# Designing a minibinder against a Campylobacter RusA-family endodeoxyribonuclease

Target, a RusA-family endodeoxyribonuclease from Campylobacter: MKLVYVLRLENLTYNPVPYKRTTQRQKWVDKGYKKYLAFKELLRWQFKAQNKAEPRLSGRYHVSIVATYKDKTHGDTDNIAKGVNDALFSDDKLVSGDYDFRYGKFGGLEVKIYKVE

Starting minibinder: QKKKISKKEIKKILKEYGFEDLVDPEDGVDNVEVIKEILEEIIEFFPHNSPAKKIAEKVLEELKNN

A model of the two together, with the target as the first chain:
């Protein structure tokens, strides 16, 4: 595996936002889904800025993720990985990964992307 | 008022500024009020003075004038 991209979000005043699924009717009223979509857009814009690449990666990848939470009010930690994969890859079924988290003064997210083969 | 092709115009504006992923044909997130709310969240998430934040603010203003 070869490290090909790194995405870092640092000094966030909020916790990283996990993937959220919604129904067609709830899209209008579900603040959690809107927040997820906004965070997804942040990931995509920051990926473009930091890597000079489009956040629609194709092929086999391995992704190592470390989330930093500023407090213990976060949701399920495995949904962070799903949100990152949904934001950065064209088909997340081809993406393997590992996920860890820690606590800190600020929220954060570190995403290391390895090309498989 | 000129709201007849707002869905098409919304997609055009979003694509021009690099926000085309906010409109998902399968999810039906093409209501202009919902998109404005998402842009407000994006503006809060982006670093102060970042180019992406300024672009998001400009897009939001264009949609409000629609």
């Amino acid at each position: 595996m070869k490290l090909v991209y790194v995405l870092r979000l640092e000094n966030l005043t909020y916790n990283p936002v996990p993937y959220k699924r919604t129904t067609q009717r709830q899209k209008w009223v579900d603040k959690g889904y809107k927040k997820y979509l906004a965070f997804k857009e942040l990931l995509r814009w920051q990926f473009k800025a930091q890597n000079k690449a489009e956040p629609r990666l194709s092929g086999r990848y391995h992704v190592s993720i470390v989330a930093t939470y500023k407090d213990k009010t976060h949701g399920d930690t495995d949904n962070i990985a799903k949100g990152v994969n949904d934001a950065l890859f064209s088909d997340d079924k081809l993406v393997s990964g590992d996920y860890d988290f820690r606590y800190g003064k600020f929220g954060g997210l570190e995403v290391k992307i390895y090309k498989v083969e | 008022q000129k709201k007849k092709i707002s869905k098409k115009e919304i997609k055009k504006i979003l694509k021009e500024y690099g926000f085309e992923d906010l409109v998902d044909p399968e999810d039906g997130v093409d209501n202009v009020e919902v998109i404005k709310e998402i842009l407000e969240e994006i503006i809060e998430f982006f670093p102060h003075n970042s180019p992406a934040k300024k672009i998001a603010e400009k897009v939001l203003e264009e949609l409000k004038n629609n």

Every structure and binding outcome here comes from computational prediction, not from measurement.

## 1. Asn31Met

Consider Asn31Met: relative to the starting design, it lowered the predicted affinity. Asn31, in a binder loop, had rested against the target's Trp28. Methionine often suits an aromatic neighbor, but this mutant could not be placed reliably on the target, so the contacts offered no explanation.

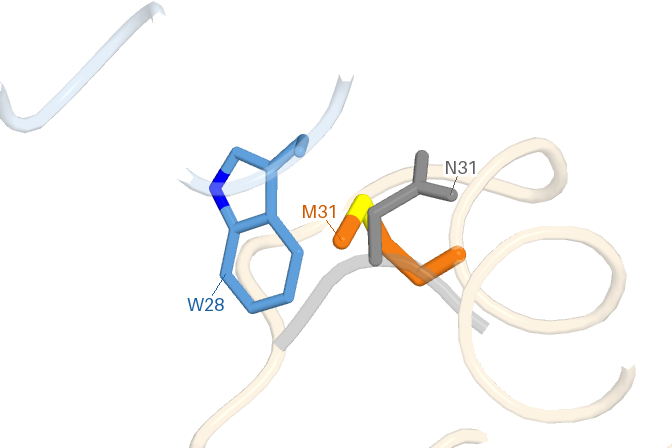
Asn31Met beside target Trp28, with the old side chain gray, the new one orange and target residues blue. Throughout, dashed lines are the polar contacts of just the one model drawn; the text follows the consensus of the predictions, so the two can differ.

## 2. Phe19Arg/Glu37Asp

Phe19Arg/Glu37Asp seemed highly unfavorable to predicted binding. Phe19, in the binder's second helix, had lain against target Glu41 and Trp45, while Glu37 in the third helix formed a salt bridge with target Lys34. No dependable binding mode emerged. Replacing a ring with a charge and shortening the acid could each have been costly.

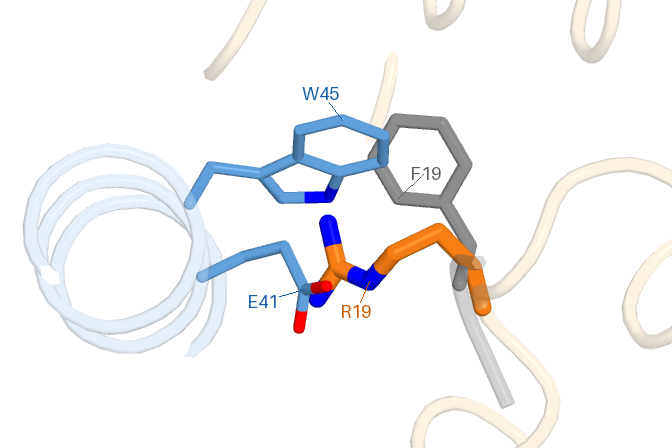
Phe19Arg laid onto the earlier design's pose, with target Glu41 and Trp45.

## 3. Asp27Met

The Asp27Met mutant was predicted to bind better, and became the current lead. Asp27, in a binder loop, had only grazed target Tyr33, whereas methionine packed against Thr22, Gln24 and Tyr33. A flexible nonpolar chain probably covered that surface more readily than a short carboxylate. The binder also shifted, and its Asp21 no longer sat close to the like-charged target Glu41.

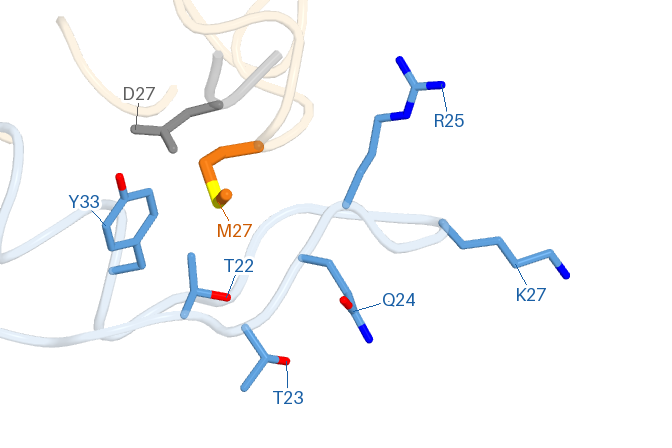
Asp27Met with target Thr22, Gln24, Tyr33 and their neighbors.

## 4. Asp24Asn/Glu41Leu

The likely effect of Asp24Asn/Glu41Leu was weaker binding in the model. Binder Asp24 had brushed target Tyr33, and binder Glu41 had brushed Lys35 and Ala38. Asn24 found no consistent partner, and although Leu41 reached target Lys34, the binder moved. Met27 lost its packing and Asp21 again approached target Glu41, which may have outweighed the new contact.

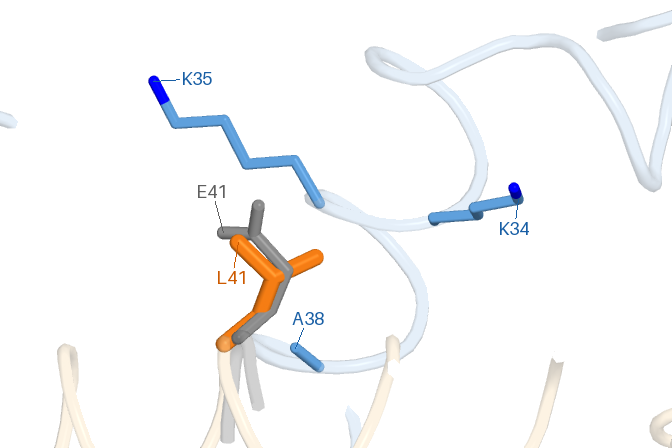
Glu41Leu with target Lys34, Lys35 and Ala38.

## 5. Gly18Met

With Gly18Met, predicted affinity fell far below that of the current lead. Gly18, in the turn before the second helix, had been in slight contact with target Trp45 and Lys48. The mutant had no convincing placement. Perhaps the turn needed glycine's backbone freedom, or there was no room for a side chain.

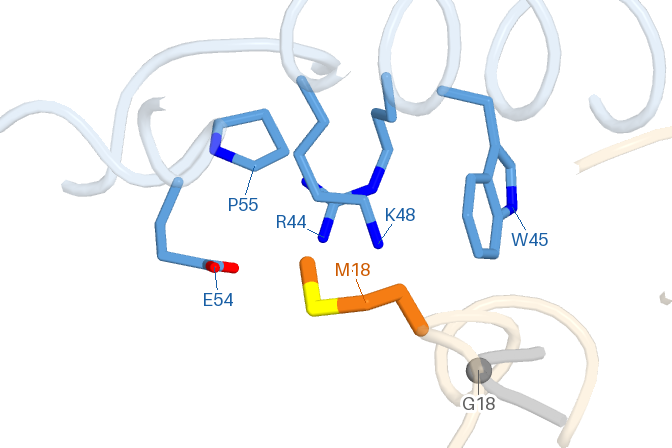
Gly18Met with target Arg44, Trp45, Lys48, Glu54 and Pro55.

## 6. Glu26Lys

Placed in the current lead, Glu26Lys appeared very unfavorable to modelled binding. This loop glutamate had hardly met target Gln24, so lost contacts could not account for the uncertain complex that resulted. Reversing the charge may have made the loop a poor match for a target rich in lysine and arginine.

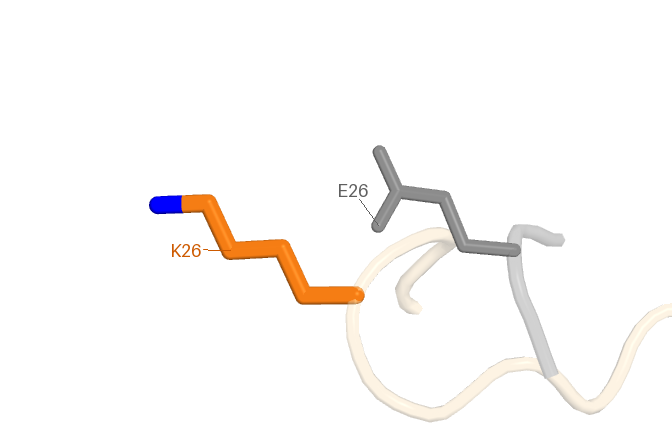
Glu26Lys laid onto the earlier design's pose, with no target residue close enough to be drawn.

## 7. Phe19Trp

The Phe19Trp mutant was predicted to bind much worse. Phenylalanine had fitted against target Glu41 and Trp45, but with tryptophan the binder's position was unresolved. Aromatic character alone was evidently not enough. Taken with the earlier arginine mutant, this suggested a snug site with little tolerance for a longer or bulkier side chain.

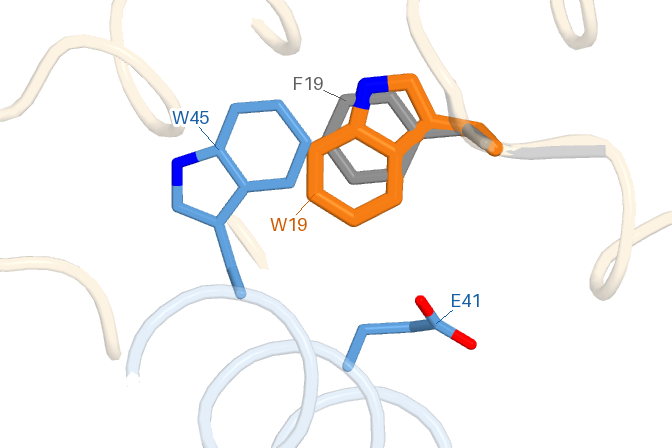
Phe19Trp with target Glu41 and Trp45.

## 8. Ile38Glu

The expected effect of Ile38Glu was much weaker binding. From the third helix, Ile38 had packed against target Lys34 and Leu37, and the glutamate mutant gave no trustworthy complex. Despite the nearby lysine, this position probably needed nonpolar bulk, since partly burying a carboxylate means stripping away its water.

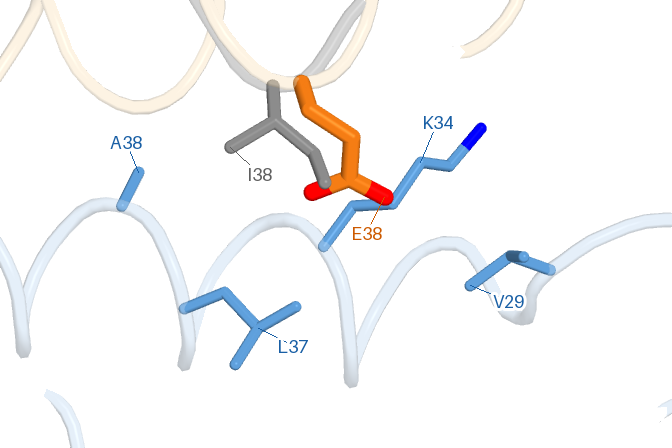
Ile38Glu laid onto the earlier design's pose, with target Val29, Lys34, Leu37 and Ala38.

## 9. Pro25Ala

Next came Pro25Ala, which sharply lowered the predicted affinity. Pro25 had made no lasting contact with the target, yet without it the binder could not be positioned with confidence. Proline restricts the backbone, so it may have held the loop carrying Met27 in a useful shape.

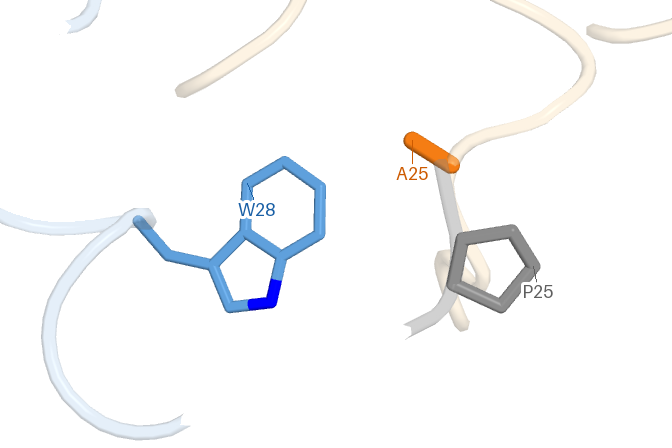
Pro25Ala with target Trp28.

## 10. Phe45Met

Phe45Met seemed favorable to predicted binding, and this mutant became the current lead. Near the end of the third helix, Phe45 had packed against target Tyr14, Val17, Lys35, Ala38 and Phe39, with a backbone hydrogen bond to Tyr14. Methionine kept Ala38 and Phe39 and made backbone hydrogen bonding with Thr13, including a link between the two main chains.

The slimmer side chain may have let the binder settle differently. In the shifted pose, binder Tyr17 and Gly18 made backbone hydrogen bonds with target Trp45 and Lys48, respectively, and binder Glu20 formed a salt bridge with Lys48. Met27 gave up its contacts with Thr22, Gln24 and Tyr33.

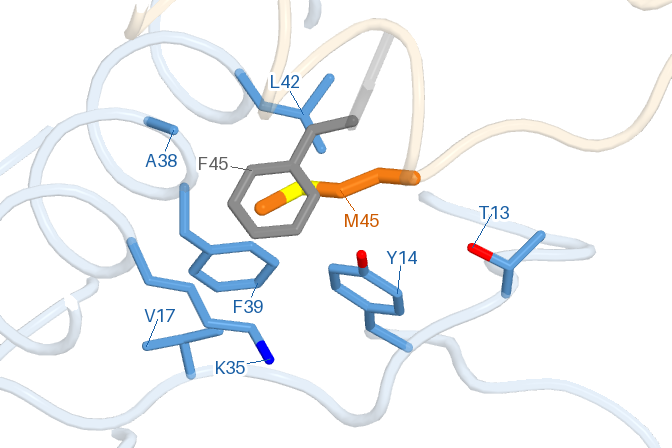
Phe45Met with target Thr13, Tyr14, Ala38, Phe39 and their neighbors.

## 11. Lys36Ala/Phe46Arg

The Lys36Ala/Phe46Arg mutant bound far worse in the prediction. Binder Lys36 had no regular partner on the target, but Phe46, just past the third helix, had nestled against target Leu12, Leu42 and Trp45. No reliable pose remained. A charge in that hydrophobic patch was the likelier cause, though the two mutations were not tested separately.

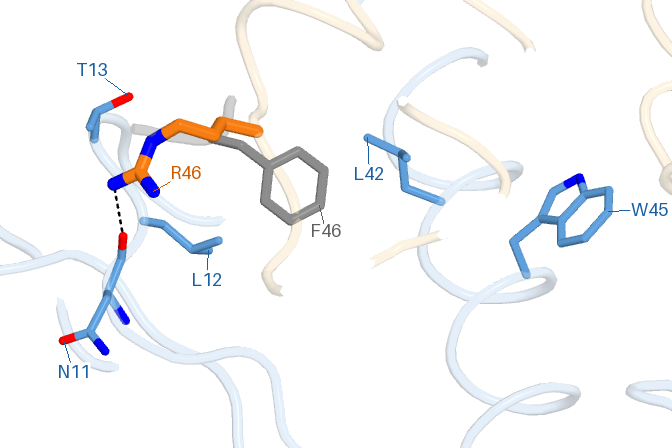
Phe46Arg with target Asn11, Leu12, Thr13, Leu42 and Trp45.

## 12. Asp21Ser/Glu26Asp

The computed effect of Asp21Ser/Glu26Asp was stronger binding, making this the current lead. Asp21, in the second helix, had formed salt bridges with target Lys48 and Arg56 but sat close to the acidic Glu41 and Glu54. Neutral serine hydrogen-bonded to both Glu41 and Lys48 and kept the packing against Arg44. Binder Leu22 also gained a backbone hydrogen bond with target Glu41.

Glu26 had lacked a steady partner, whereas Asp26 formed salt bridges with target Lys40, Arg44 and Arg56. Together the mutations apparently removed an acid from a mixed-charge site and set another against a basic cluster, though their separate contributions were unknown.

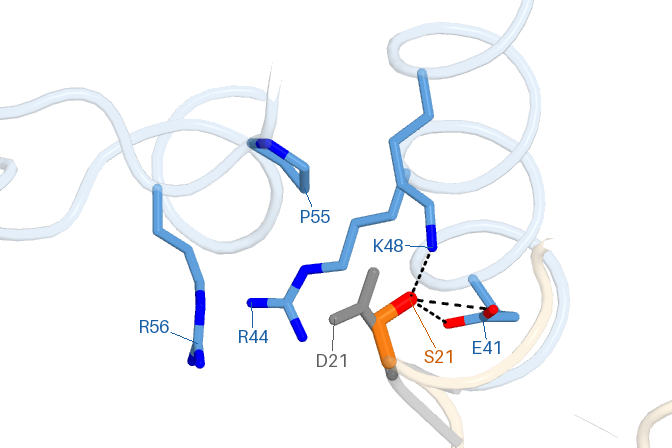
Asp21Ser with target Glu41, Arg44, Lys48, Pro55 and Arg56.

## 13. Glu20Leu

Take Glu20Leu: against the current lead, its predicted affinity was greatly reduced. Binder Glu20 had paired with target Lys48, though it also lay near Glu54. Leucine packed against target Pro55 and made a backbone hydrogen bond with Glu41, but the salt bridge was gone, as were the bonds from binder Gly18 and Ser21 to Lys48. That network was probably worth more than relief from the neighboring acid.

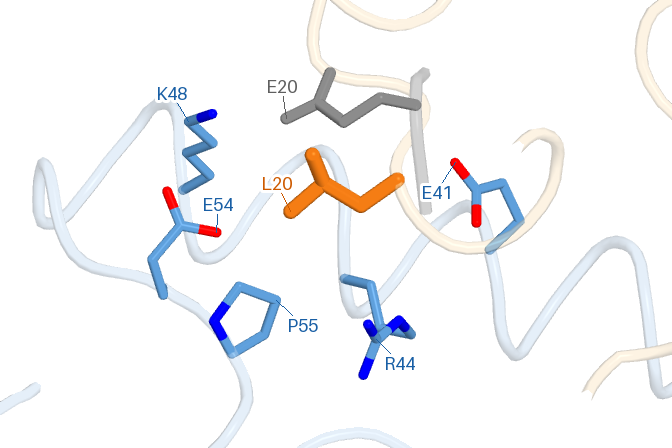
Glu20Leu with target Glu41, Arg44, Lys48, Glu54 and Pro55.

## 14. Phe46Asn/Asn65Ala

Phe46Asn/Asn65Ala appeared strongly unfavorable to computed binding. Where Phe46 had touched target Leu12, Leu42 and Trp45, the small polar asparagine reached only Leu42, and binder Ser21 also lost Arg44 and Lys48. Position 65, at the binder's C-terminal end, made no steady contact in either form, so the underfilled hydrophobic patch was the more plausible cause.

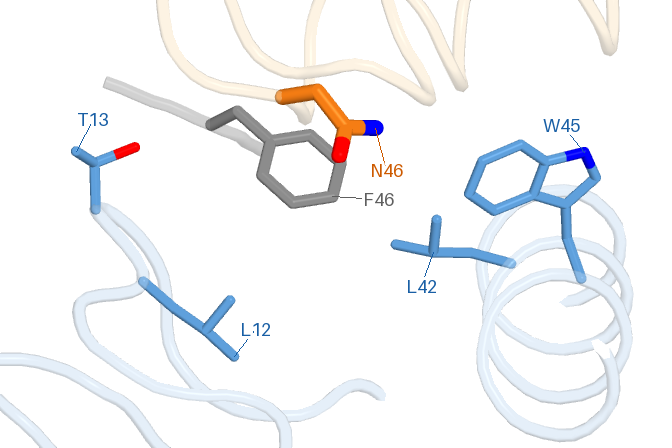
Phe46Asn with target Leu12, Thr13, Leu42 and Trp45.

## 15. Ile55Ala

The Ile55Ala mutant was expected to bind much worse. Ile55 had extended from the fourth helix onto target Trp45, which alanine could scarcely reach. Ser21 again lost its contacts with target Arg44 and Lys48. Isoleucine's bulk presumably helped enclose the tryptophan, and may also have supported the binder's own helix packing.

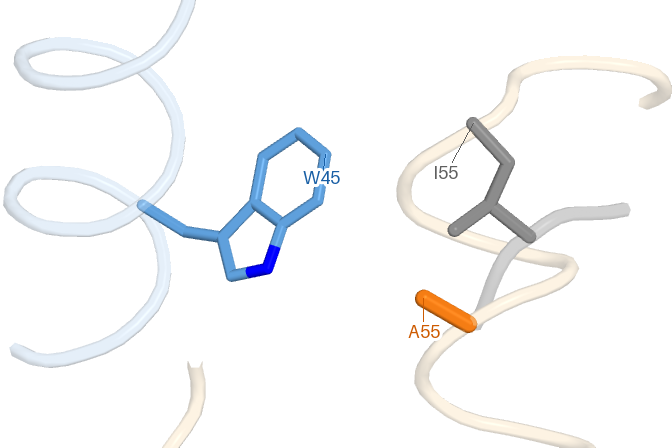
Ile55Ala with target Trp45.

## 16. Phe46Asn/Ile55Ala

The predicted effect of Phe46Asn/Ile55Ala was far weaker binding. Asn46 only skimmed target Leu42 and Gln46, and the binder shifted. Ala55 did pack against Trp45 in this pose, but the bonds from binder Tyr17, Gly18 and Glu20 to target Trp45 and Lys48 disappeared. Shrinking both side chains seemed to unseat this part of the interface.

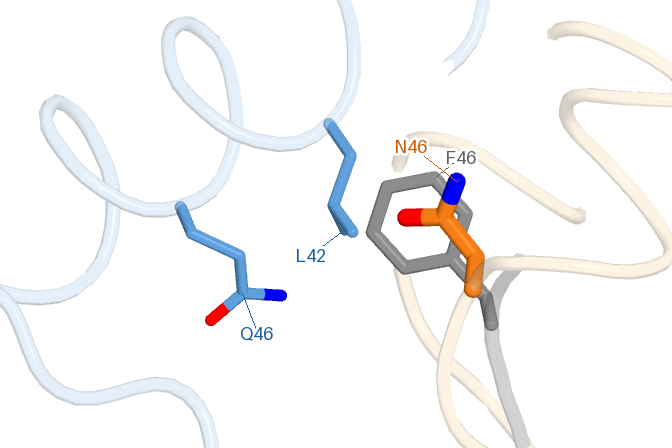
Phe46Asn with the old binder laid onto the new pose, showing target Leu42 and Gln46.

## 17. Asn31Asp/Lys54Val

Consider Asn31Asp/Lys54Val, which lowered the modelled affinity relative to the current lead. Neither binder position, one in a loop and one in the fourth helix, held a steady target contact before or after. Elsewhere, Ser21 lost target Arg44 and Lys48, Glu44 lost its backbone bond with target Thr13, and Asp26 came near target Asp86. The contacts did not reveal how either mutation caused this.

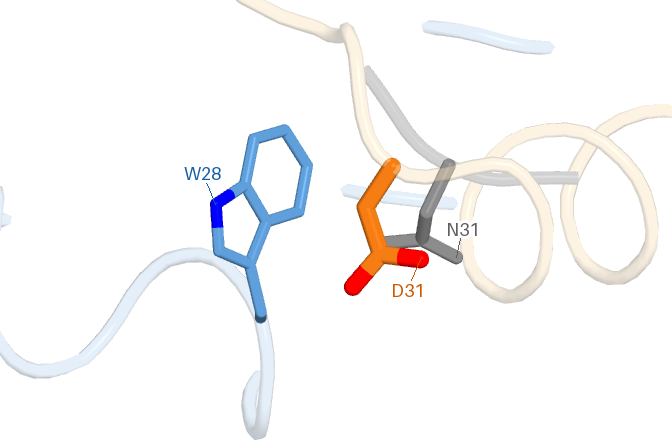
Asn31Asp with target Trp28.

## The resulting design

The best design was mutant 12, carrying Asp21Ser/Glu26Asp/Asp27Met/Phe45Met. It had a confidently modelled interface and was predicted to bind far better than the starting design.

Final sequence: QKKKISKKEIKKILKEYGFESLVDPDMGVDNVEVIKEILEEIIEMFPHNSPAKKIAEKVLEELKNN

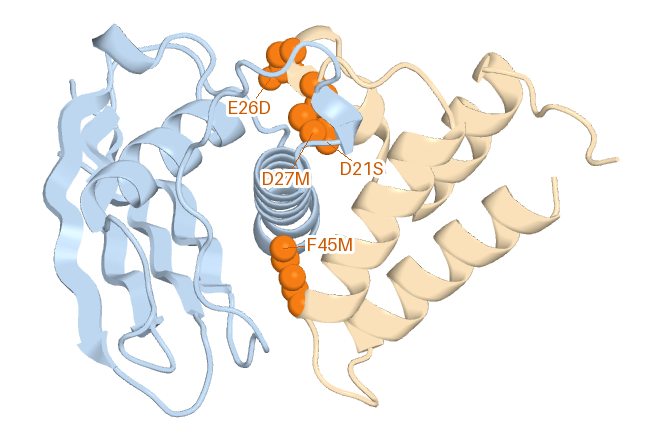
The whole final complex, with the target pale blue, the binder pale orange and the side chains that differ from the start as orange spheres.

## What this target wants from a binder

The predictions favored well-fitted nonpolar side chains around target Trp45, supplied by binder Phe19, Phe46, Ala52 and Ile55, with Phe46 also covering Leu12 and Leu42. Along the same target helix, binder Ile38 and Ile42 covered Ala38, and Met27 ended up against Leu37 and Lys40. Methionine was preferred to phenylalanine at binder position 45, where it packed against Tyr14, Ala38 and Phe39 while its backbone bonded to Thr13.

Among polar contacts, the models favored an acid at binder position 20 for target Lys48. They also favored the pairing of a small neutral hydrogen-bonding residue at 21, between target Glu41 and Lys48, with an aspartate at 26 facing Lys40, Arg44 and Arg56.

The predictions argued against charges at the hydrophobic positions 38 and 46, extra bulk at 19, small side chains at 46 and 55, and a positive charge at 26. They also favored keeping Gly18 and Pro25, which probably shaped the loops that present these contacts.